# Design review: a nanobody against a RimM N-terminal domain-containing protein

Target, a bacterial RimM N-terminal domain-containing protein: MSLISIGIVQKPHGVRGELKIFPKTDFIKERFKKGQVVQFQLNGKTTELVIETTRMHKGSVLIKFEGLNSLNDVEFFHKGELFVPRDEMHELPRR

Starting binder, a 125-residue nanobody (VHH): DVQLVESGGGLVNPGGSLRLSCAASGRTSRGTYLGWFRQAPGKEREFVVAISRSGITDDAVSLEGRFTISRDNAKNTVYLQINSLRPEDTAVYYCASLRPNVGDGPYSEGYVDYWGQGTLVTVSS

## The site

The nanobody sits along the target strand running from K45 to V50. Target E48 is the focus: binder Y33 in CDR1 hydrogen-bonds to its backbone, while in CDR2, S52 and S54 also bond to it and I56 lies against it and target Q39. Binder S29 and G31 hydrogen-bond to E66 in a target loop, and binder D58 forms a salt bridge with target K45. CDR3 adds backbone hydrogen bonds to that lysine and sets V102 among target F40, T47 and F77.

All structures and binding effects described here are computed, and none has been measured. Numbering is sequential along each chain and follows no antibody scheme. Each step makes substitutions in the binder and is compared with the reference, the best design up to that point.

## CDR1, CDR2 and the strand around target E48

Step 1, S29G + I56P, is predicted to be very harmful. Glycine has no hydroxyl to keep the serine's hydrogen bond to target E66. Proline only grazes target E48, where isoleucine rests against both that residue and Q39, and the salt bridge from binder D58 to target K45 also disappears. Both loops lose contact, so neither substitution can be blamed alone.

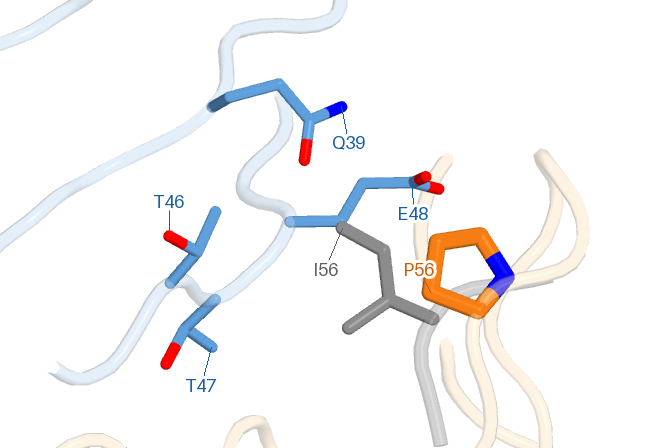
Binder I56P beside target Q39, T46, T47 and E48, with the old side chain in gray, the new one in orange and target residues in blue. Each close-up shows one of several predicted models, with close polar atoms joined by dashes; only those that persist from model to model count as bonds in the text.

Predicted affinity falls sharply in step 2, S29I + I56V. The variant has no reliable placement on the target, so its contacts are unknown. Isoleucine cannot replace the hydroxyl that S29 offers target E66, and valine has less surface to lay against target Q39 and E48. Either loss could contribute.

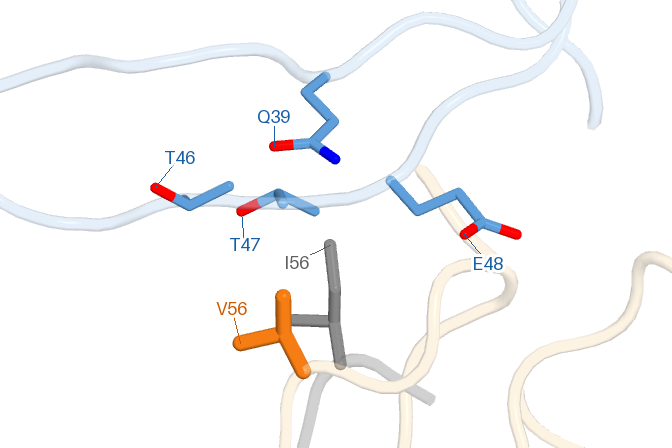
Binder I56V, laid onto the reference pose, near target Q39, T46, T47 and E48.

Step 3 makes G31Y + Y33K, and the predicted harm is large. No convincing complex emerges. In the reference, the binder's G31 backbone bonds to target E66, and its Y33 ring lies on target E48. A bulky residue may not fit the glycine's place, and lysine, although opposite in charge to the glutamate, lacks tyrosine's flat, rigid shape.

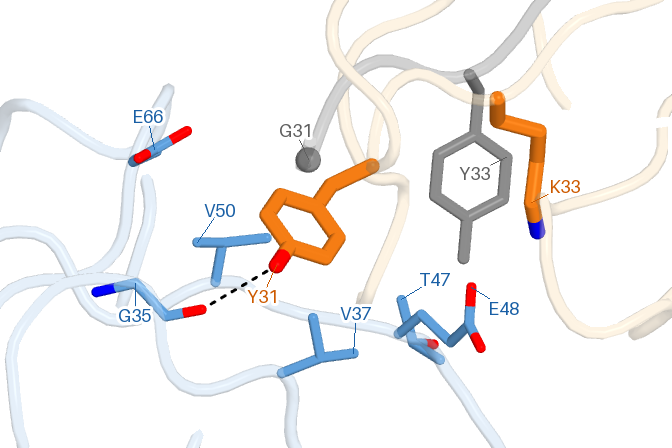
Binder G31Y and Y33K with target G35, V37, T47, E48, V50 and E66.

With S54N + I56T in step 4, predicted affinity falls a long way. Binder N54 keeps the backbone hydrogen bond to target E48 but merely leans on it where serine also bonds through its side chain. T56 trades isoleucine's packing for a hydrogen bond to the same glutamate, and the D58 salt bridge to target K45 is lost. The new polar contact apparently does not repay these losses.

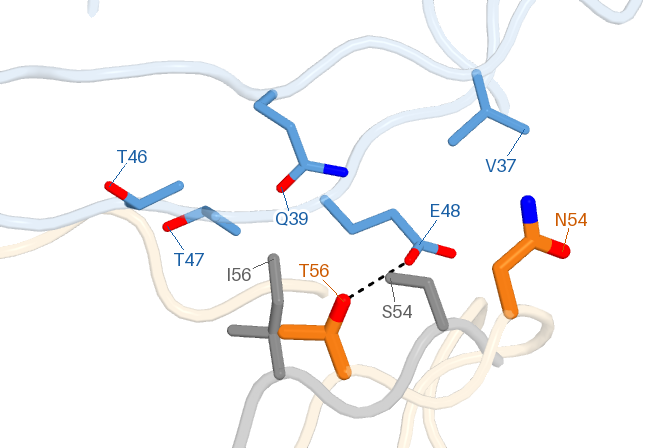
Binder S54N and I56T facing target V37, Q39, T46, T47 and E48.

Y33K + N101Q, step 5, is predicted to be strongly harmful. The binding arrangement becomes uncertain. Binder N101 holds target K45 through its backbone, which glutamine could in principle also do. Suspicion therefore leans toward the removal of tyrosine from target E48, as in step 3, although neither step isolates it.

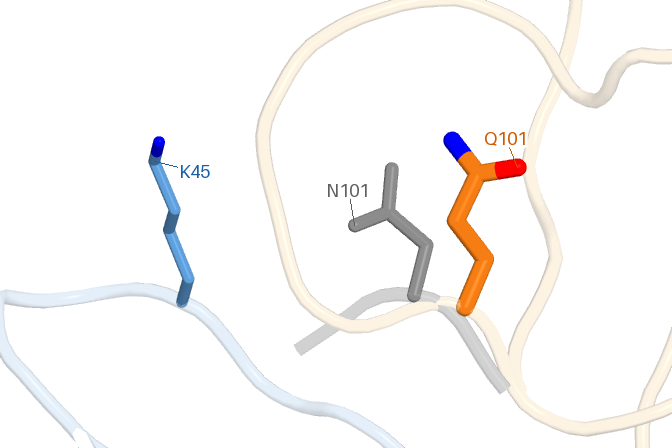
Binder N101Q next to target K45.

In step 6, R30S + Y33W, predicted affinity falls steeply. Tryptophan keeps both the packing on target E48 and the hydrogen bond to its backbone. S30 gives up arginine's contact with target V50 and only brushes E66. Binder R53 gains a salt bridge to target E66, but G31 loses its bond there and I56 loses its packing, suggesting that the loops sit differently.

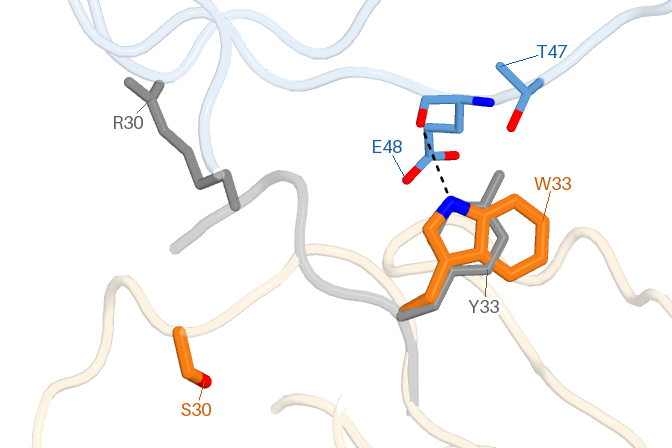
Binder R30S and Y33W near target T47 and E48, with the old binder laid onto the new pose.

Step 7, Y33D + S52G, is expected to be very harmful. The variant finds no dependable position on the target. Both original residues touch and hydrogen-bond to target E48. Glycine removes one of those side chains, while aspartate would put a negative charge near the glutamate, a plausible source of repulsion.

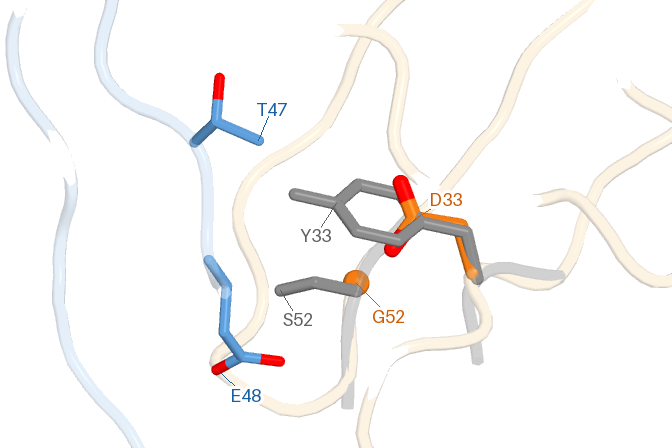
Binder Y33D and S52G with target T47 and E48.

For S52T + N101L in step 8, the fall in predicted affinity is large. Threonine preserves serine's hydrogen bond and packing with target E48. The visible losses lie elsewhere: L101 drops the backbone bond to target K45 and scarcely reaches T47, binder D58 loses its salt bridge, and I56 leaves target Q39. A weaker hold on the lysine may be part of the cause.

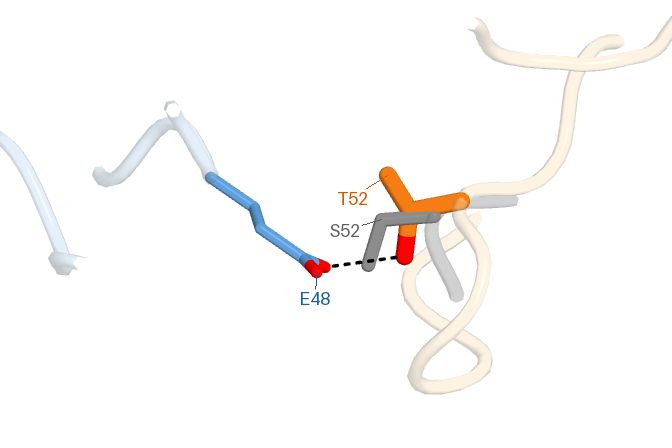
Binder S52T beside target E48.

Step 9 introduces I56K + R99H and is predicted to do severe harm. No trustworthy pose results. The substitutions replace the hydrophobic side chain lying on target Q39 and E48 and shorten the one resting on target G67. Nothing shows that the new lysine pairs with the glutamate.

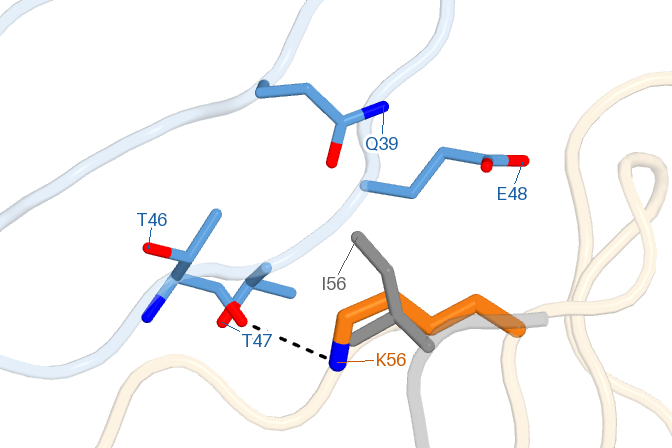
Binder I56K among target Q39, T46, T47 and E48.

Step 10 makes R53L + S54R, and predicted affinity rises. Where R53 hardly meets target E48, L53 forms a backbone hydrogen bond to it. R54 gives up serine's side-chain bond but keeps the backbone one, lies along target V37 and E48, and forms a salt bridge with E88 in a target helix. Arginine's long stem and charged tip seem well matched to this surface, though the gain belongs to the pair. Both substitutions enter the reference, replacing the starting design.

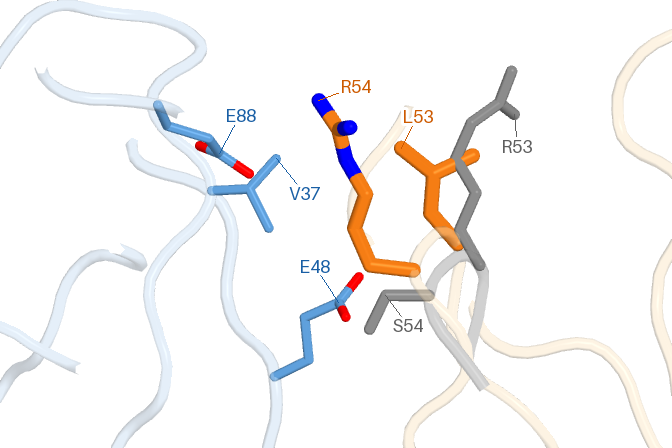
Binder R53L and S54R with target V37, E48 and E88.

## The target's E66 loop and the neighboring strands

R30Y + P100S in step 11 is predicted to be highly harmful. The complex can no longer be modelled with confidence. In the new reference, binder R30 only skims target E66, whereas P100 nestles against target L49 and L68. Serine would give those leucines a polar neighbor and loosen CDR3, a likely cost, although the tyrosine may also contribute.

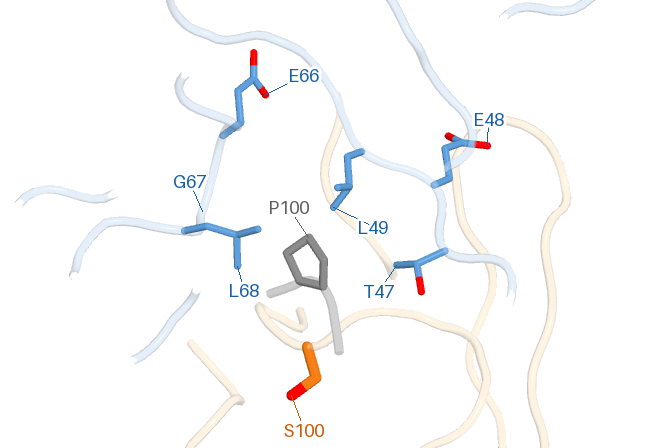
Binder P100S, laid onto the reference pose, with target T47, E48, L49, E66, G67 and L68.

In step 12, S29K + I56Y, predicted affinity falls. Lysine makes fuller contact with target E66 than serine does, but forms no salt bridge. Y56 retains target Q39 while losing T46 and E48, and binder Y33 also stops packing on that glutamate. Binder R30 gains a bond to the target G35 backbone and R54 reaches target P85, but these additions seem not to offset the losses on the central strand.

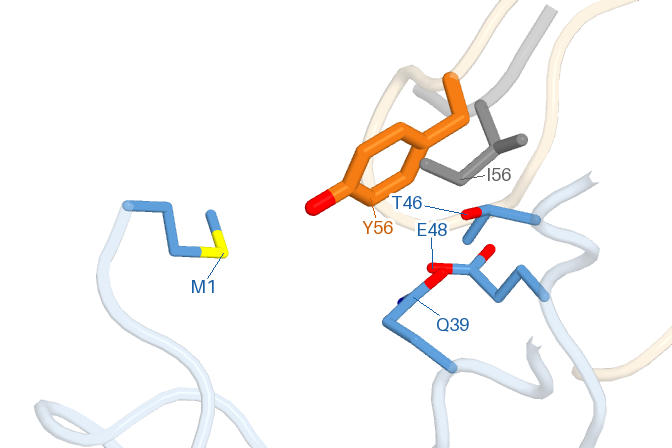
Binder I56Y near target M1, Q39, T46 and E48.

Step 13, S29E + Y33K, brings a large fall in predicted affinity. The binder's placement is unresolved, as in the earlier variants carrying K33. Lysine removes the ring that covers target T47 and E48, and E29 would bring a like charge close to target E66.

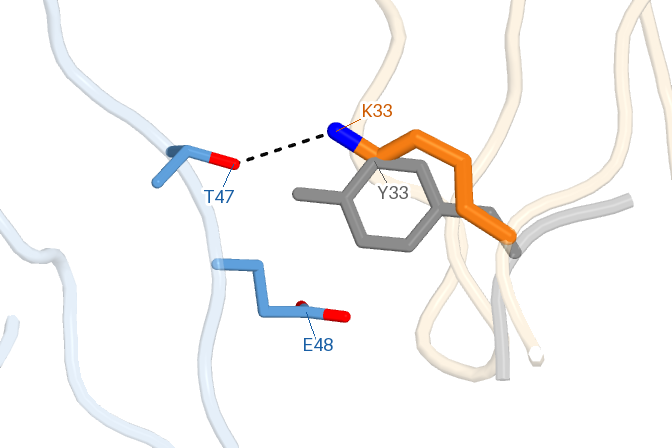
Binder Y33K beside target T47 and E48.

Step 14, R30K + L53I, is predicted to be harmful. K30 turns a glancing contact with target E66 into a backbone hydrogen bond, and I53 keeps the backbone bond to target E48. Binder R54 picks up target P85, while I56 loses target T46. These modest shifts do not clearly explain the result.

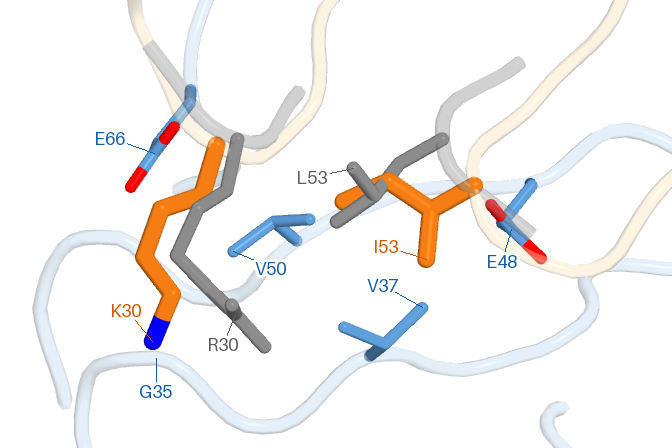
Binder R30K and L53I with target G35, V37, E48, V50 and E66.

With Y33W + R54S in step 15, predicted affinity falls sharply. Tryptophan reproduces tyrosine's contacts. Serine bonds to target E48 through both backbone and side chain, but lacks arginine's packing and its salt bridge to target E88. Binder I56 also comes away from target T46 and E48, and V102 from target T47. This fits a useful role for R54, but the accompanying tryptophan prevents a clean test.

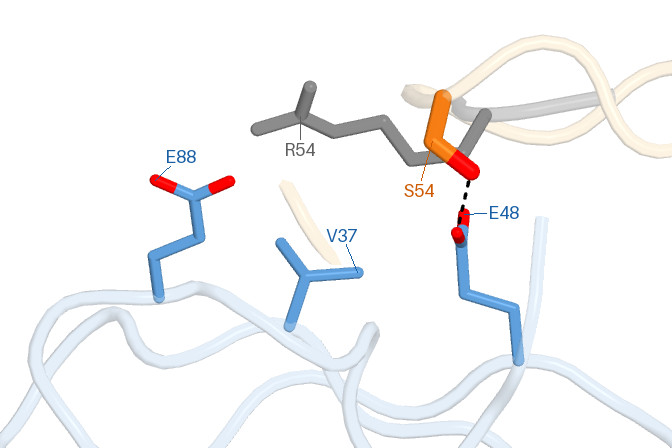
Binder R54S facing target V37, E48 and E88.

## CDR3 and the target's phenylalanines

Step 16, D104P + G110S, is predicted to be helpful. Binder D104 has no consistent partner on the target, whereas P104 rests against target F76. Proline's nonpolar ring suits an aromatic neighbor and may also steady the loop. Position 110 makes no lasting target contact before or after, although an indirect contribution remains possible. Binder Y33 loses its packing on target E48 but keeps its hydrogen bond. Both substitutions are carried into the reference.

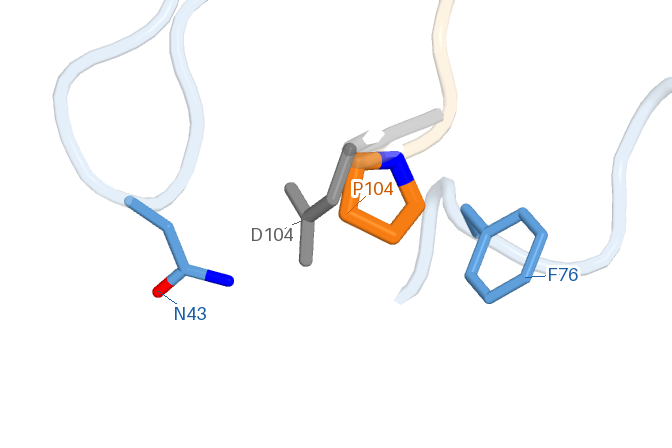
Binder D104P near target N43 and F76.

Step 17 combines Y33W + P104N, and predicted affinity falls steeply. Tryptophan keeps the hydrogen bond and adds packing on target T47 and E48, and binder I56 gains target Q39. However, N104 loses target F76, and binder V102 pulls away from target F40 and T47. The hydrophobic contacts of CDR3 may matter more than those gained, though the larger ring at position 33 could carry its own cost.

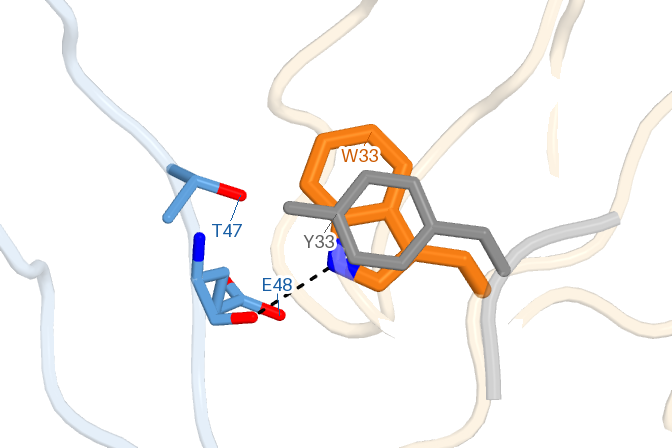
Binder Y33W against target T47 and E48.

P100M + V102I, step 18, is expected to be very harmful. It yields no credible bound arrangement. In the reference, binder P100 lies on target L49 and V102 fits among target F40, T47 and F77. Both replacements are hydrophobic but larger, so crowding is a possible cause, as is the loss of proline's backbone restraint.

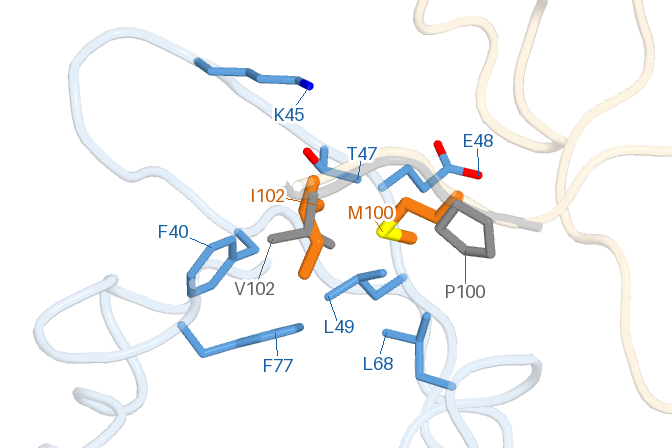
Binder P100M and V102I, laid onto the reference pose, with target F40, K45, T47, E48, L49, L68 and F77.

For D58Y + V102T in step 19, the predicted harm is large. Y58 replaces a marginal contact with target K45 by hydrogen bonds to the backbone of target T46 and E48, and binder I56 gains target Q39. T102 keeps target T47 and F77 and bonds to the target D73 backbone, but loses F40. Placing a hydroxyl among phenylalanines may cost more than the new bonds return, although the tyrosine cannot be cleared. The reference is unchanged.

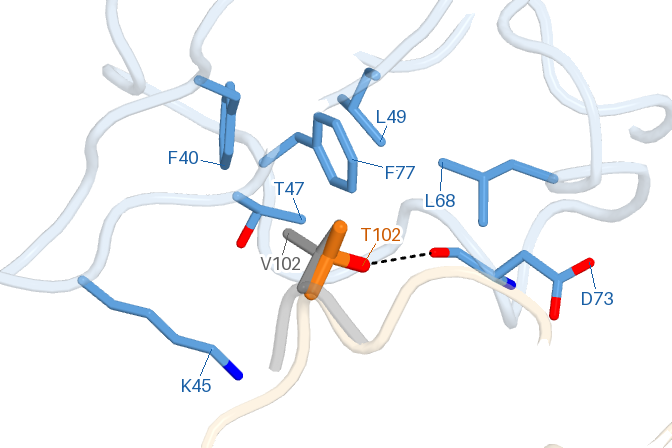
Binder V102T among target F40, K45, T47, L49, L68, D73 and F77.

## The whole interface

The best design is the one from step 16, carrying R53L + S54R + D104P + G110S. Its predicted binding is far better than that of the starting nanobody, and its interface is modelled with confidence.

Final sequence: DVQLVESGGGLVNPGGSLRLSCAASGRTSRGTYLGWFRQAPGKEREFVVAISLRGITDDAVSLEGRFTISRDNAKNTVYLQINSLRPEDTAVYYCASLRPNVGPGPYSESYVDYWGQGTLVTVSS

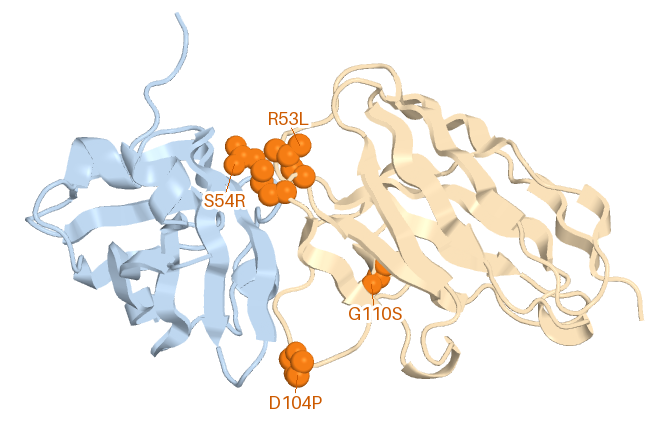
The final complex, with the target in pale blue, the binder in pale orange and the side chains that differ from the start as orange spheres.

The predictions favor a binder that surrounds target E48 with hydrogen bonds and extends outward from it. Binder Y33 bonds to its backbone, S52 supplies a small hydroxyl side chain, and L53 and R54 contribute through their own backbones. A long, positive side chain at position 54 also covers target V37 and reaches E88, while isoleucine at 56 lies on target T46 and E48. Binder S29, R30 and G31 hold target E66, largely through backbone bonds.

In CDR3, the predictions favor compact nonpolar side chains: proline at 100 on target L49, valine at 102 among target F40, T47 and F77, and proline at 104 on target F76. Between them, the backbones of binder N101 and G103 bond to target K45.

Every substitution comes paired with another, so preferences at single positions remain inferences. With that limit, the predictions argue against a charged residue or tryptophan at binder position 33, against proline, valine, threonine, lysine or tyrosine at 56, and against a larger or polar residue at 102. They also disfavor replacing the prolines at 100 and 104, or adding hydrogen bonds at the expense of packing on the target's central strand and phenylalanines.